# An antibody Fv against a Fluviicola nuclear transport factor 2 family protein

The binder covers a largely acidic stretch of β-sheet on a nuclear transport factor 2 family protein from Fluviicola. Glutamates lie among aromatic and aliphatic side chains on the strands, with basic residues on an adjoining loop and helix.

Target sequence: MIESKLTLDIITETLKGEKYEEQITNQLEHLEEVEYEHTDTGLLIFIEYRKAAKEFWLTDAQLYEVFGESDHELSKVELINEELNIRAETSVHFKNGLIERVEIWNQQGDYPEDDLETWELRQIN

Starting Fv: VH: EVQLVQSGAEVKKPGASVKVSCKASGYTFTHYGIHWVRQAPGQGLEWIGGIRVRSGKTYYRRKFQGRVTMTADTSTSTVYMELSSLRSEDTAVYYCARRAPFSEYPLNAFAYWGQGTLVTVSS VL: DVQVTQSPSSLSASVGDRVTITCRSSQSIDDFPGPSSLSWYLHKPGKAPQLLIYDISNRASGVPDRFSGSGSGTDFTLTISSLQPEDFATYYCLQRDDLIYTFGQGTKVEIK

The predicted pose of the binder on its target:
């Protein structure tokens, strides 16, 4: 189960309005936030799945309906914390129809090593 | 460089508990979990369990469920494994281990290891 | 819990020999990409285990080409194509199944 509120908030906000929103949301209780890599301006959040997540993976047909020929990622949400000078792009990445990674990339400088205590999420076009 | 440095050897009596420490350095402590593996004399390696440092969530092999407790102290970058109700068959070298970074190696491999801690349970 | 059985328990070979070690799991490592995987480790007395092979067939950084892994389902092999004097060690497979890791019992390789 993903236990980080920030990670869950990014994923859930990103999935709003997606064709397979409910199916992908059902993956979440079977996903595990496992490891992280800090970059200078961002954070990579790695997600592994438990076997039960198989019931909710997107099929090849569903992936084509959502992504066509493009990469399997959704970049719909901006992460904001003005006090910490954060205005970051976020993306949710899929592998084999399951969420595998969340990326955060601050456009305004370094991204903190410590966990954020507060944030705002905004949809972007 | 990633380093895992363990506490020193321990001698215990049956029925006691032991708490082994694993101090991490060279990486962001909360970004990786720590696993514990042991080897009894004349035996193979045996995975005991693991802890996700960021959440404190633990996963134990069924055999150890109820006797093992793993904890993390982020202020000292240290993971602890406590094994209770010790028996002579718990005599072993205990290792802590961390997985390889996901960007360089798959998540399923223990790439970094502590030096080992000998725990002797004498009857 | 998953049971993992290695074969043989020990073997003796000469430098230059081809060595094959097998690992059998009580549960299949499914074709489904995910948390199920198998890795191989080398362990020498007085040292921590060393990763050789991850995800069935990939060599870890710095591991010589003579080491290779293969297999699928429940049956996996580690092959040393030309045994070297430094390859005297005990070898372990490690299966991950979801959140649980299970070592095989080990194979001791002795150089004649």
């Amino acid at each position: 189960m993903i236990e980080s509120k920030l990670t869950l908030d990014i994923i859930t906000e990103t999935l709003k309005g997606e064709k397979y929103e409910e199916q992908i949301t059902n993956q979440l209780e079977h996903l595990e936030e496992v490891e992280y890599e800090h970059t200078d301006t961002g954070l990579l959040i790695f997600i592994e799945y438990r076997k039960a997540a198989k019931e909710f993976w997107l099929t090849d047909a569903q992936l084509y309906e959502v992504f066509g020929e493009s990469d399997h990622e959704l970049s719909k949400v901006e992460l904001i914390n003005e006090e910490l000078n954060i205005r970051a792009e976020t993306s949710v990445h899929f592998k084999n129809g399951l969420i595998e990674r969340v990326e955060i990339w601050n456009q305004q400088g370094d991204y903190p090593e410590d966990d954020l205590e507060t944030w705002e999420l905004r949809q972007i076009n | 460089e990633v380093q895992l440095v363990q506490s020193g050897a321990e001698v215990k009596k049956p029925g006691a508990s032991v708490k082994v420490s694993c101090k991490a350095s060279g990486y962001t402590f909360t970004h990786y979990g720590i696993h514990w593996v042991r080897q009894a004399p004349g035996q193979g390696l045996e995975w005991i369990g693991g802890i996700r440092v960021r959440s404190g969530k633990t996963y134990y092999r069924r055999k150890f469920q109820g006797r093992v407790t793993m904890t993390a102290d982020t202020s000292t970058s240290t993971v602890y494994m406590e094994l209770s109700s010790l028996r002579s068959e718990d005599t072993a070298v205990y290792y802590c281990a961390r997985r390889a970074p996901f960007s360089e190696y798959p998540l399923n491999a223990f790439a970094y290891w502590g030096q080992g801690t000998l725990v002797t349970v004498s009857s | 819990d998953v049971q993992v059985t290695q074969s043989p328990s020990s073997l003796s070979a000469s430098v230059g020999d081809r060595v094959t070690i097998t690992c059998r799991s009580s549960q299949s490592i499914d074709d489904f990409p995910g948390p199920s995987s198998l890795s191989w480790y080398l362990h020498k007395p007085g040292k921590a285990p060393q990763l050789l092979i991850y995800d069935i067939s990939n060599r870890a950084s710095g591991v010589p080409d003579r080491f290779s892994g293969s297999g699928s389902g429940t049956d996996f092999t580690l092959t040393i194509s030309s045994l070297q004097p430094e390859d005297f060690a005990t070898y372990y497979c490690l299966q991950r199944d979801d959140l649980i890791y299970t070592f095989g019992q080990g194979t001791k390789v002795e150089i004649k």

Numbering is sequential along each chain, not by an antibody scheme. All structures and outcomes here come from computation, not experiment.

Initially, the heavy chain lies along the target strand from Glu32 to Glu37, while the light chain covers Glu48 to Lys51. Each mutant is built on and compared with the current lead, beginning with this Fv.

## 1. Light-chain R96K

With light-chain R96K, predicted affinity is essentially unchanged. Lysine in CDR-L3 keeps the salt bridge that arginine makes to target Glu48, so either cation seems to serve. The starting Fv remains the lead.

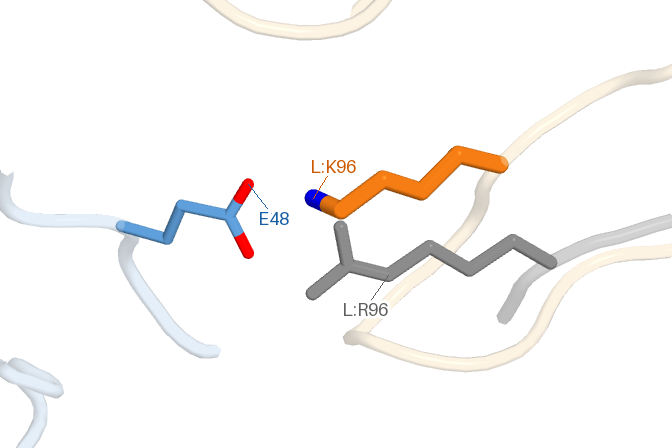
Light-chain R96K beside target Glu48, with the old side chain gray, the new one orange and the target blue. Dashes in these pictures mark polar contacts in a single prediction; the text goes by what most predictions agree on, which may be fewer bonds.

## 2. Heavy-chain R99G

Heavy-chain R99G makes predicted binding far weaker and is dropped. This CDR-H3 arginine packs against target Glu35 and forms salt bridges to both Glu35 and Glu48, whereas glycine holds no lasting contact. Heavy-chain His31 also loses its backbone hydrogen bond to target Tyr36, and heavy-chain Phe102 leaves target Phe46. Although a few contacts appear elsewhere, the arginine seems to position the surrounding loops as well as supply charge.

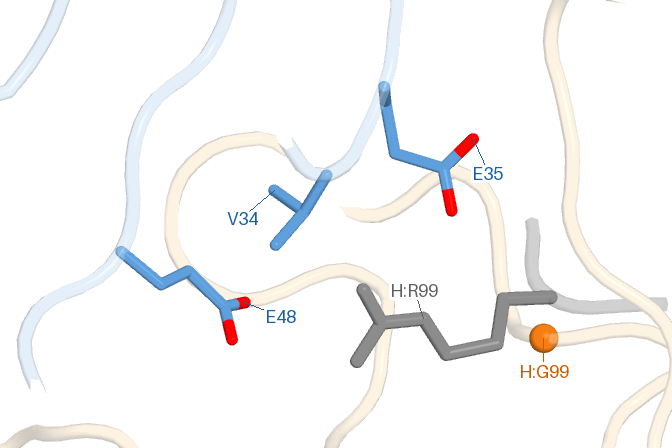
Heavy-chain R99G with target Val34, Glu35 and Glu48.

## 3. Heavy-chain S55I / light-chain D97E

Pairing heavy-chain S55I with light-chain D97E is expected to hurt, so neither is kept. In CDR-H2, isoleucine rests against target Glu3, which serine only grazes. In CDR-L3, glutamate retains the salt bridge to target Lys51 and adds packing. These apparent gains do not explain the decline, and neither substitution can be singled out.

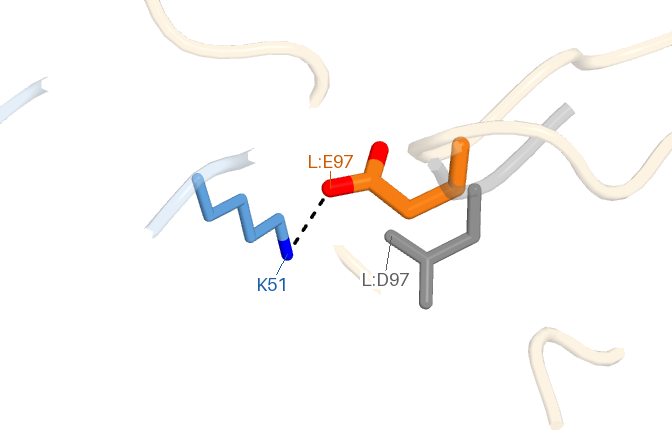
Light-chain D97E beside target Lys51.

## 4. Heavy-chain F102R

Predicted affinity rises with heavy-chain F102R. The CDR-H3 phenylalanine simply packs against target Phe46. Arginine preserves that contact, adds salt bridges to target Glu35 and Glu48, and makes a backbone hydrogen bond to Glu37, which heavy-chain Tyr32 now also reaches. A long side chain with a charged tip plausibly suits an aromatic patch ringed by carboxylates. This mutant becomes the current lead.

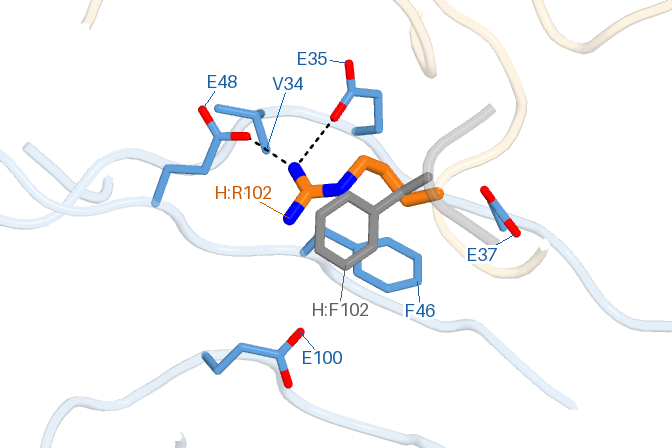
Heavy-chain F102R among target Val34, Glu35, Glu37, Phe46, Glu48 and Glu100.

## 5. Heavy-chain T28N

Heavy-chain T28N leaves predicted binding about the same and is not adopted. Both small polar residues hydrogen-bond from CDR-H1 to target Glu113.

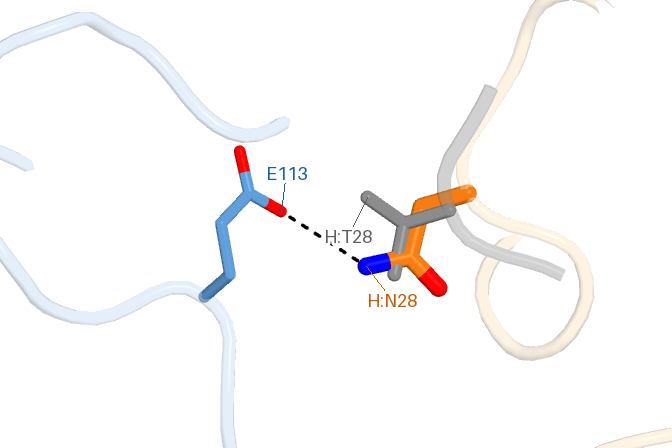
Heavy-chain T28N beside target Glu113.

## 6. Heavy-chain R99Y/N108T

For heavy-chain R99Y/N108T, predicted affinity is lower, and the lead stands. Tyrosine lies against target Val34 and Glu35 but cannot replace the arginine's two salt bridges. Position 108, also in CDR-H3, has no stable target contact either way. Lost charge is the likelier cause, consistent with R99G, though an indirect effect of N108T remains possible.

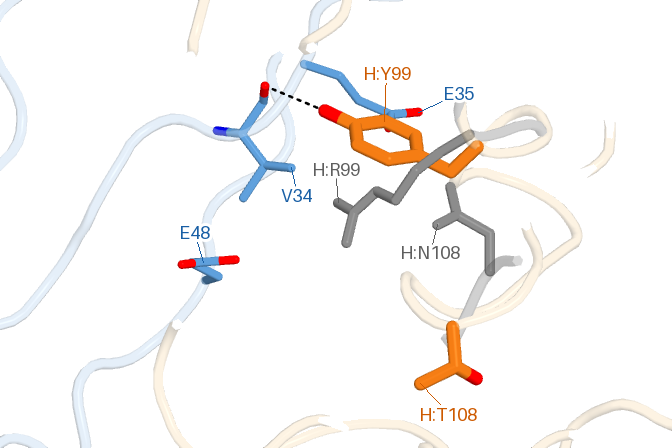
Heavy-chain R99Y/N108T with target Val34, Glu35 and Glu48.

## 7. Heavy-chain R54L/S103G

With heavy-chain R54L/S103G, predicted affinity falls sharply. Leucine in CDR-H2 still touches target Tyr36 but gives up the arginine's hydrogen bond to it and the salt bridge to Asp115. Glycine in CDR-H3 loses both of the serine's hydrogen bonds to target Glu37. Either set of polar contacts could account for the drop, and both substitutions are discarded.

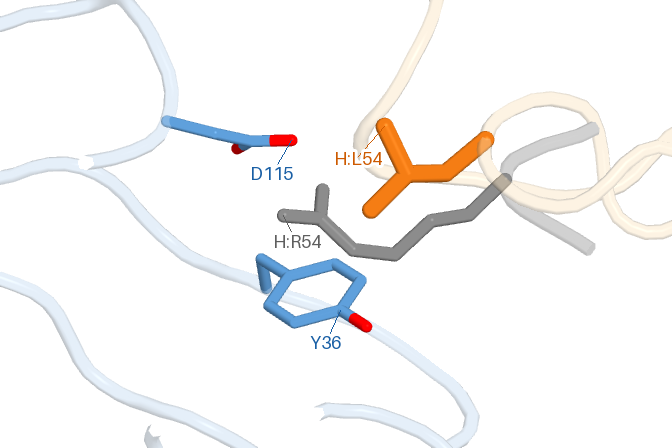
Heavy-chain R54L with target Tyr36 and Asp115.

## 8. Heavy-chain H31N/R52Y

Heavy-chain H31N/R52Y is expected to make little difference. Asparagine in CDR-H1 keeps the backbone pairing with target Tyr36 and adds a hydrogen bond to His38. Tyrosine in CDR-H2 trades a salt bridge to target Glu32 for packing against Val34. Heavy-chain Lys57 gains a salt bridge to target Glu3, while hydrogen bonds to target Tyr36 and Glu37 disappear elsewhere. Gains and losses may cancel, and the lead is unchanged.

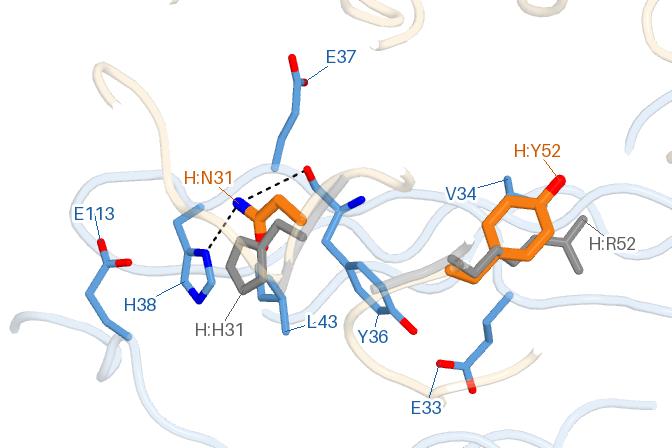
Heavy-chain H31N/R52Y along target Glu33 to His38, with Leu43 and Glu113.

## 9. Heavy-chain Y32K / light-chain G34L

Combining heavy-chain Y32K and light-chain G34L leaves predicted affinity roughly level. Lysine in CDR-H1 forms salt bridges to target Glu35 and Glu37, both already contacted by the tyrosine. Leucine in CDR-L1 packs against target Tyr49 and Lys95, where glycine only brushes Tyr49. The extra contacts bring no evident benefit, perhaps because desolvating charges has a cost. Neither substitution is retained.

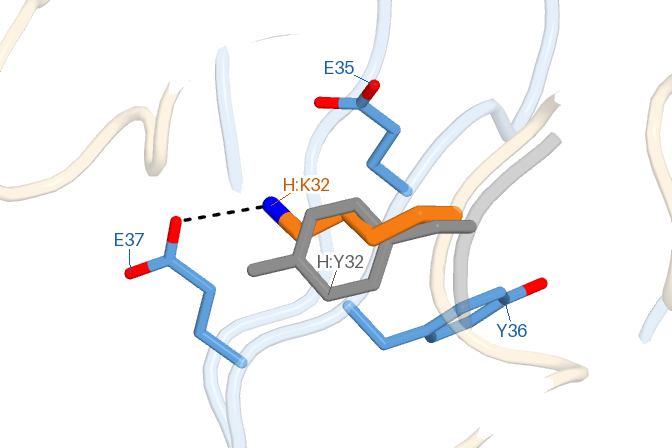
Heavy-chain Y32K with target Glu35, Tyr36 and Glu37.

## 10. Heavy-chain L107G / light-chain P35G

Heavy-chain L107G with light-chain P35G gives stronger predicted binding and becomes the current lead. The CDR-H3 leucine has no persistent target contact in the preceding lead, and neither does its replacement. In CDR-L1, removing proline sacrifices packing against target Glu48 and Tyr49. Light-chain Asp98 gains packing against target Lys51, but heavy-chain Arg102 loses its salt bridge to target Glu35, and heavy-chain Tyr32 its hydrogen bond to Glu37. The contacts do not explain the improvement; possibly the glycines let the loops settle with less strain.

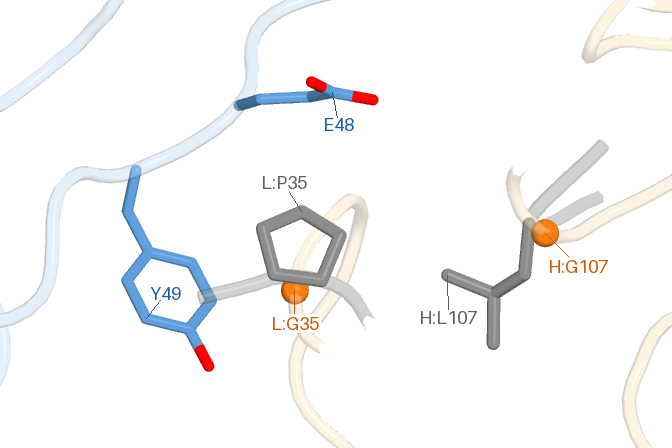
Light-chain P35G and heavy-chain L107G with target Glu48 and Tyr49.

## 11. Heavy-chain H31N

On its own, heavy-chain H31N scarcely moves predicted affinity and is left out. Asparagine preserves the histidine's contacts with target Tyr36 and adds hydrogen bonds to that residue's backbone and to His38. The main-chain pairing, which both residues provide, may be what matters here.

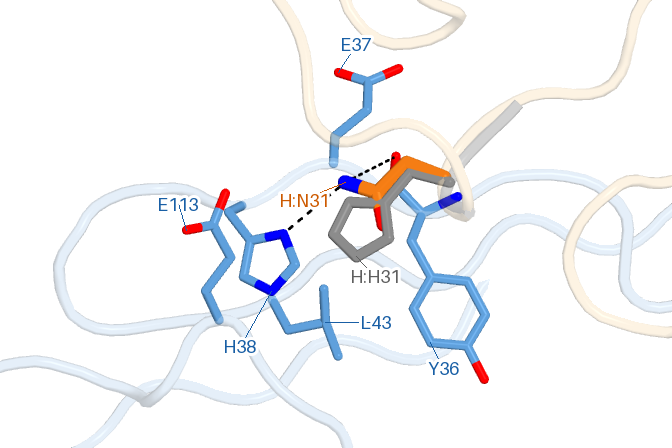
Heavy-chain H31N with target Tyr36, Glu37, His38, Leu43 and Glu113.

## 12. Light-chain R96K/L99V

Light-chain R96K/L99V is expected to help, and both substitutions join the lead. Their own contacts are unchanged: position 96 pairs with target Glu48, and position 99 packs against target Arg50. The visible gain is a hydrogen bond from heavy-chain Tyr59 to target Glu32, suggesting a subtle shift in fit. R96K alone is neutral in the starting Fv, but the background now differs, so L99V cannot take sole credit.

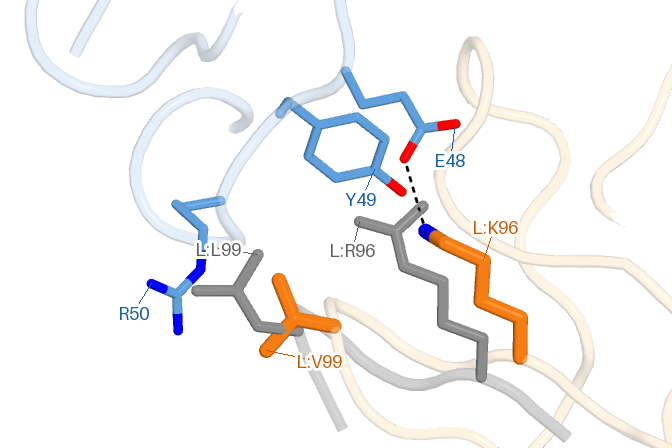
Light-chain R96K/L99V with target Glu48, Tyr49 and Arg50.

## 13. Heavy-chain H31N/P101R

With heavy-chain H31N/P101R, predicted binding is about as strong as before, so the lead stays. Asparagine again adds hydrogen bonds to target Tyr36 and His38. Arginine in CDR-H3 packs against and forms a salt bridge with target Glu37, which proline hardly reaches. That glutamate already has partners in heavy-chain Arg102 and Ser103, so another may add little.

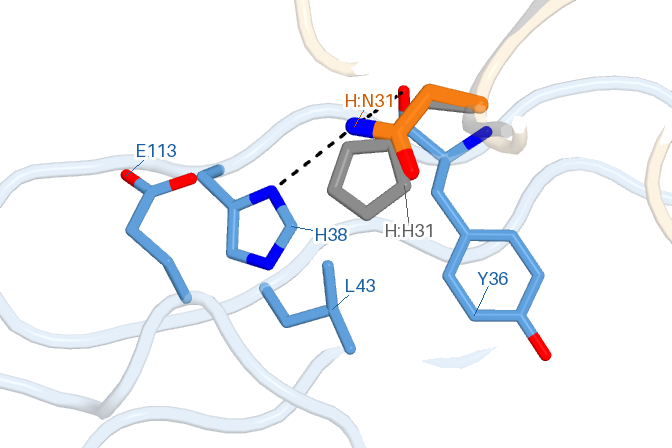
Heavy-chain H31N with target Tyr36, His38, Leu43 and Glu113.

## 14. Heavy-chain T28N

In this background, heavy-chain T28N again has no appreciable effect on predicted affinity and is not kept. This time asparagine loses the threonine's hydrogen bond to target Glu113, suggesting that the bond contributes little.

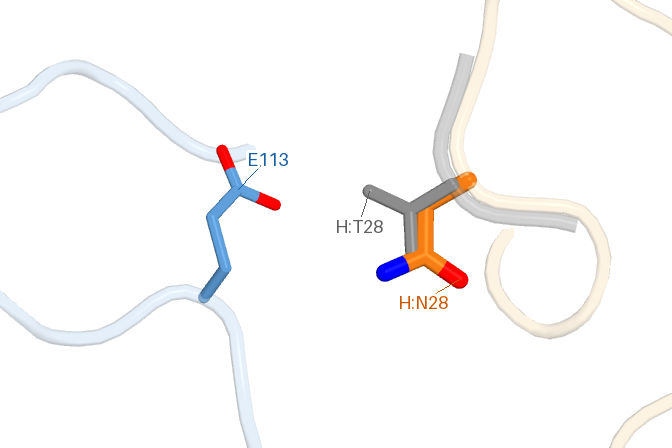
Heavy-chain T28N near target Glu113.

## What the predictions favor

The best design is mutant 12, carrying heavy-chain F102R/L107G and light-chain P35G/R96K/L99V. Its predicted affinity is far higher than the starting Fv's, and its interface is modelled with confidence.

Final Fv: VH: EVQLVQSGAEVKKPGASVKVSCKASGYTFTHYGIHWVRQAPGQGLEWIGGIRVRSGKTYYRRKFQGRVTMTADTSTSTVYMELSSLRSEDTAVYYCARRAPRSEYPGNAFAYWGQGTLVTVSS VL: DVQVTQSPSSLSASVGDRVTITCRSSQSIDDFPGGSSLSWYLHKPGKAPQLLIYDISNRASGVPDRFSGSGSGTDFTLTISSLQPEDFATYYCLQKDDVIYTFGQGTKVEIK

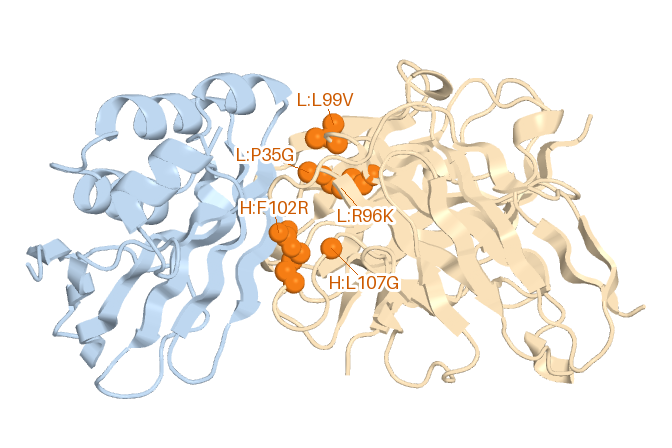
The final complex, with the target pale blue, the binder pale orange and side chains that differ from the start as orange spheres.

The predictions favor arginines at heavy-chain 99 and 102, which together engage target Glu35, Glu48 and Glu100 while covering Phe46. They also favor keeping heavy-chain Arg54 and Ser103, tested only as a pair, against target Asp115 and Glu37. Histidine or asparagine at heavy-chain 31 supports the backbone pairing with target Tyr36.

On the light chain, the preferred arrangement has a cation at 96 facing target Glu48, aspartates at 97 and 98 facing Lys51 and Arg50, and valine at 99 against Arg50. Glycines at heavy-chain 107 and light-chain 35 are favored together.

The changes to avoid are removing the charge at heavy-chain 99, stripping the polar contacts from heavy-chain 54 and 103 together, and combining heavy-chain S55I with light-chain D97E. Further hydrogen bonds or salt bridges from CDR-H1 or heavy-chain 101 bring no predicted gain in the combinations tried.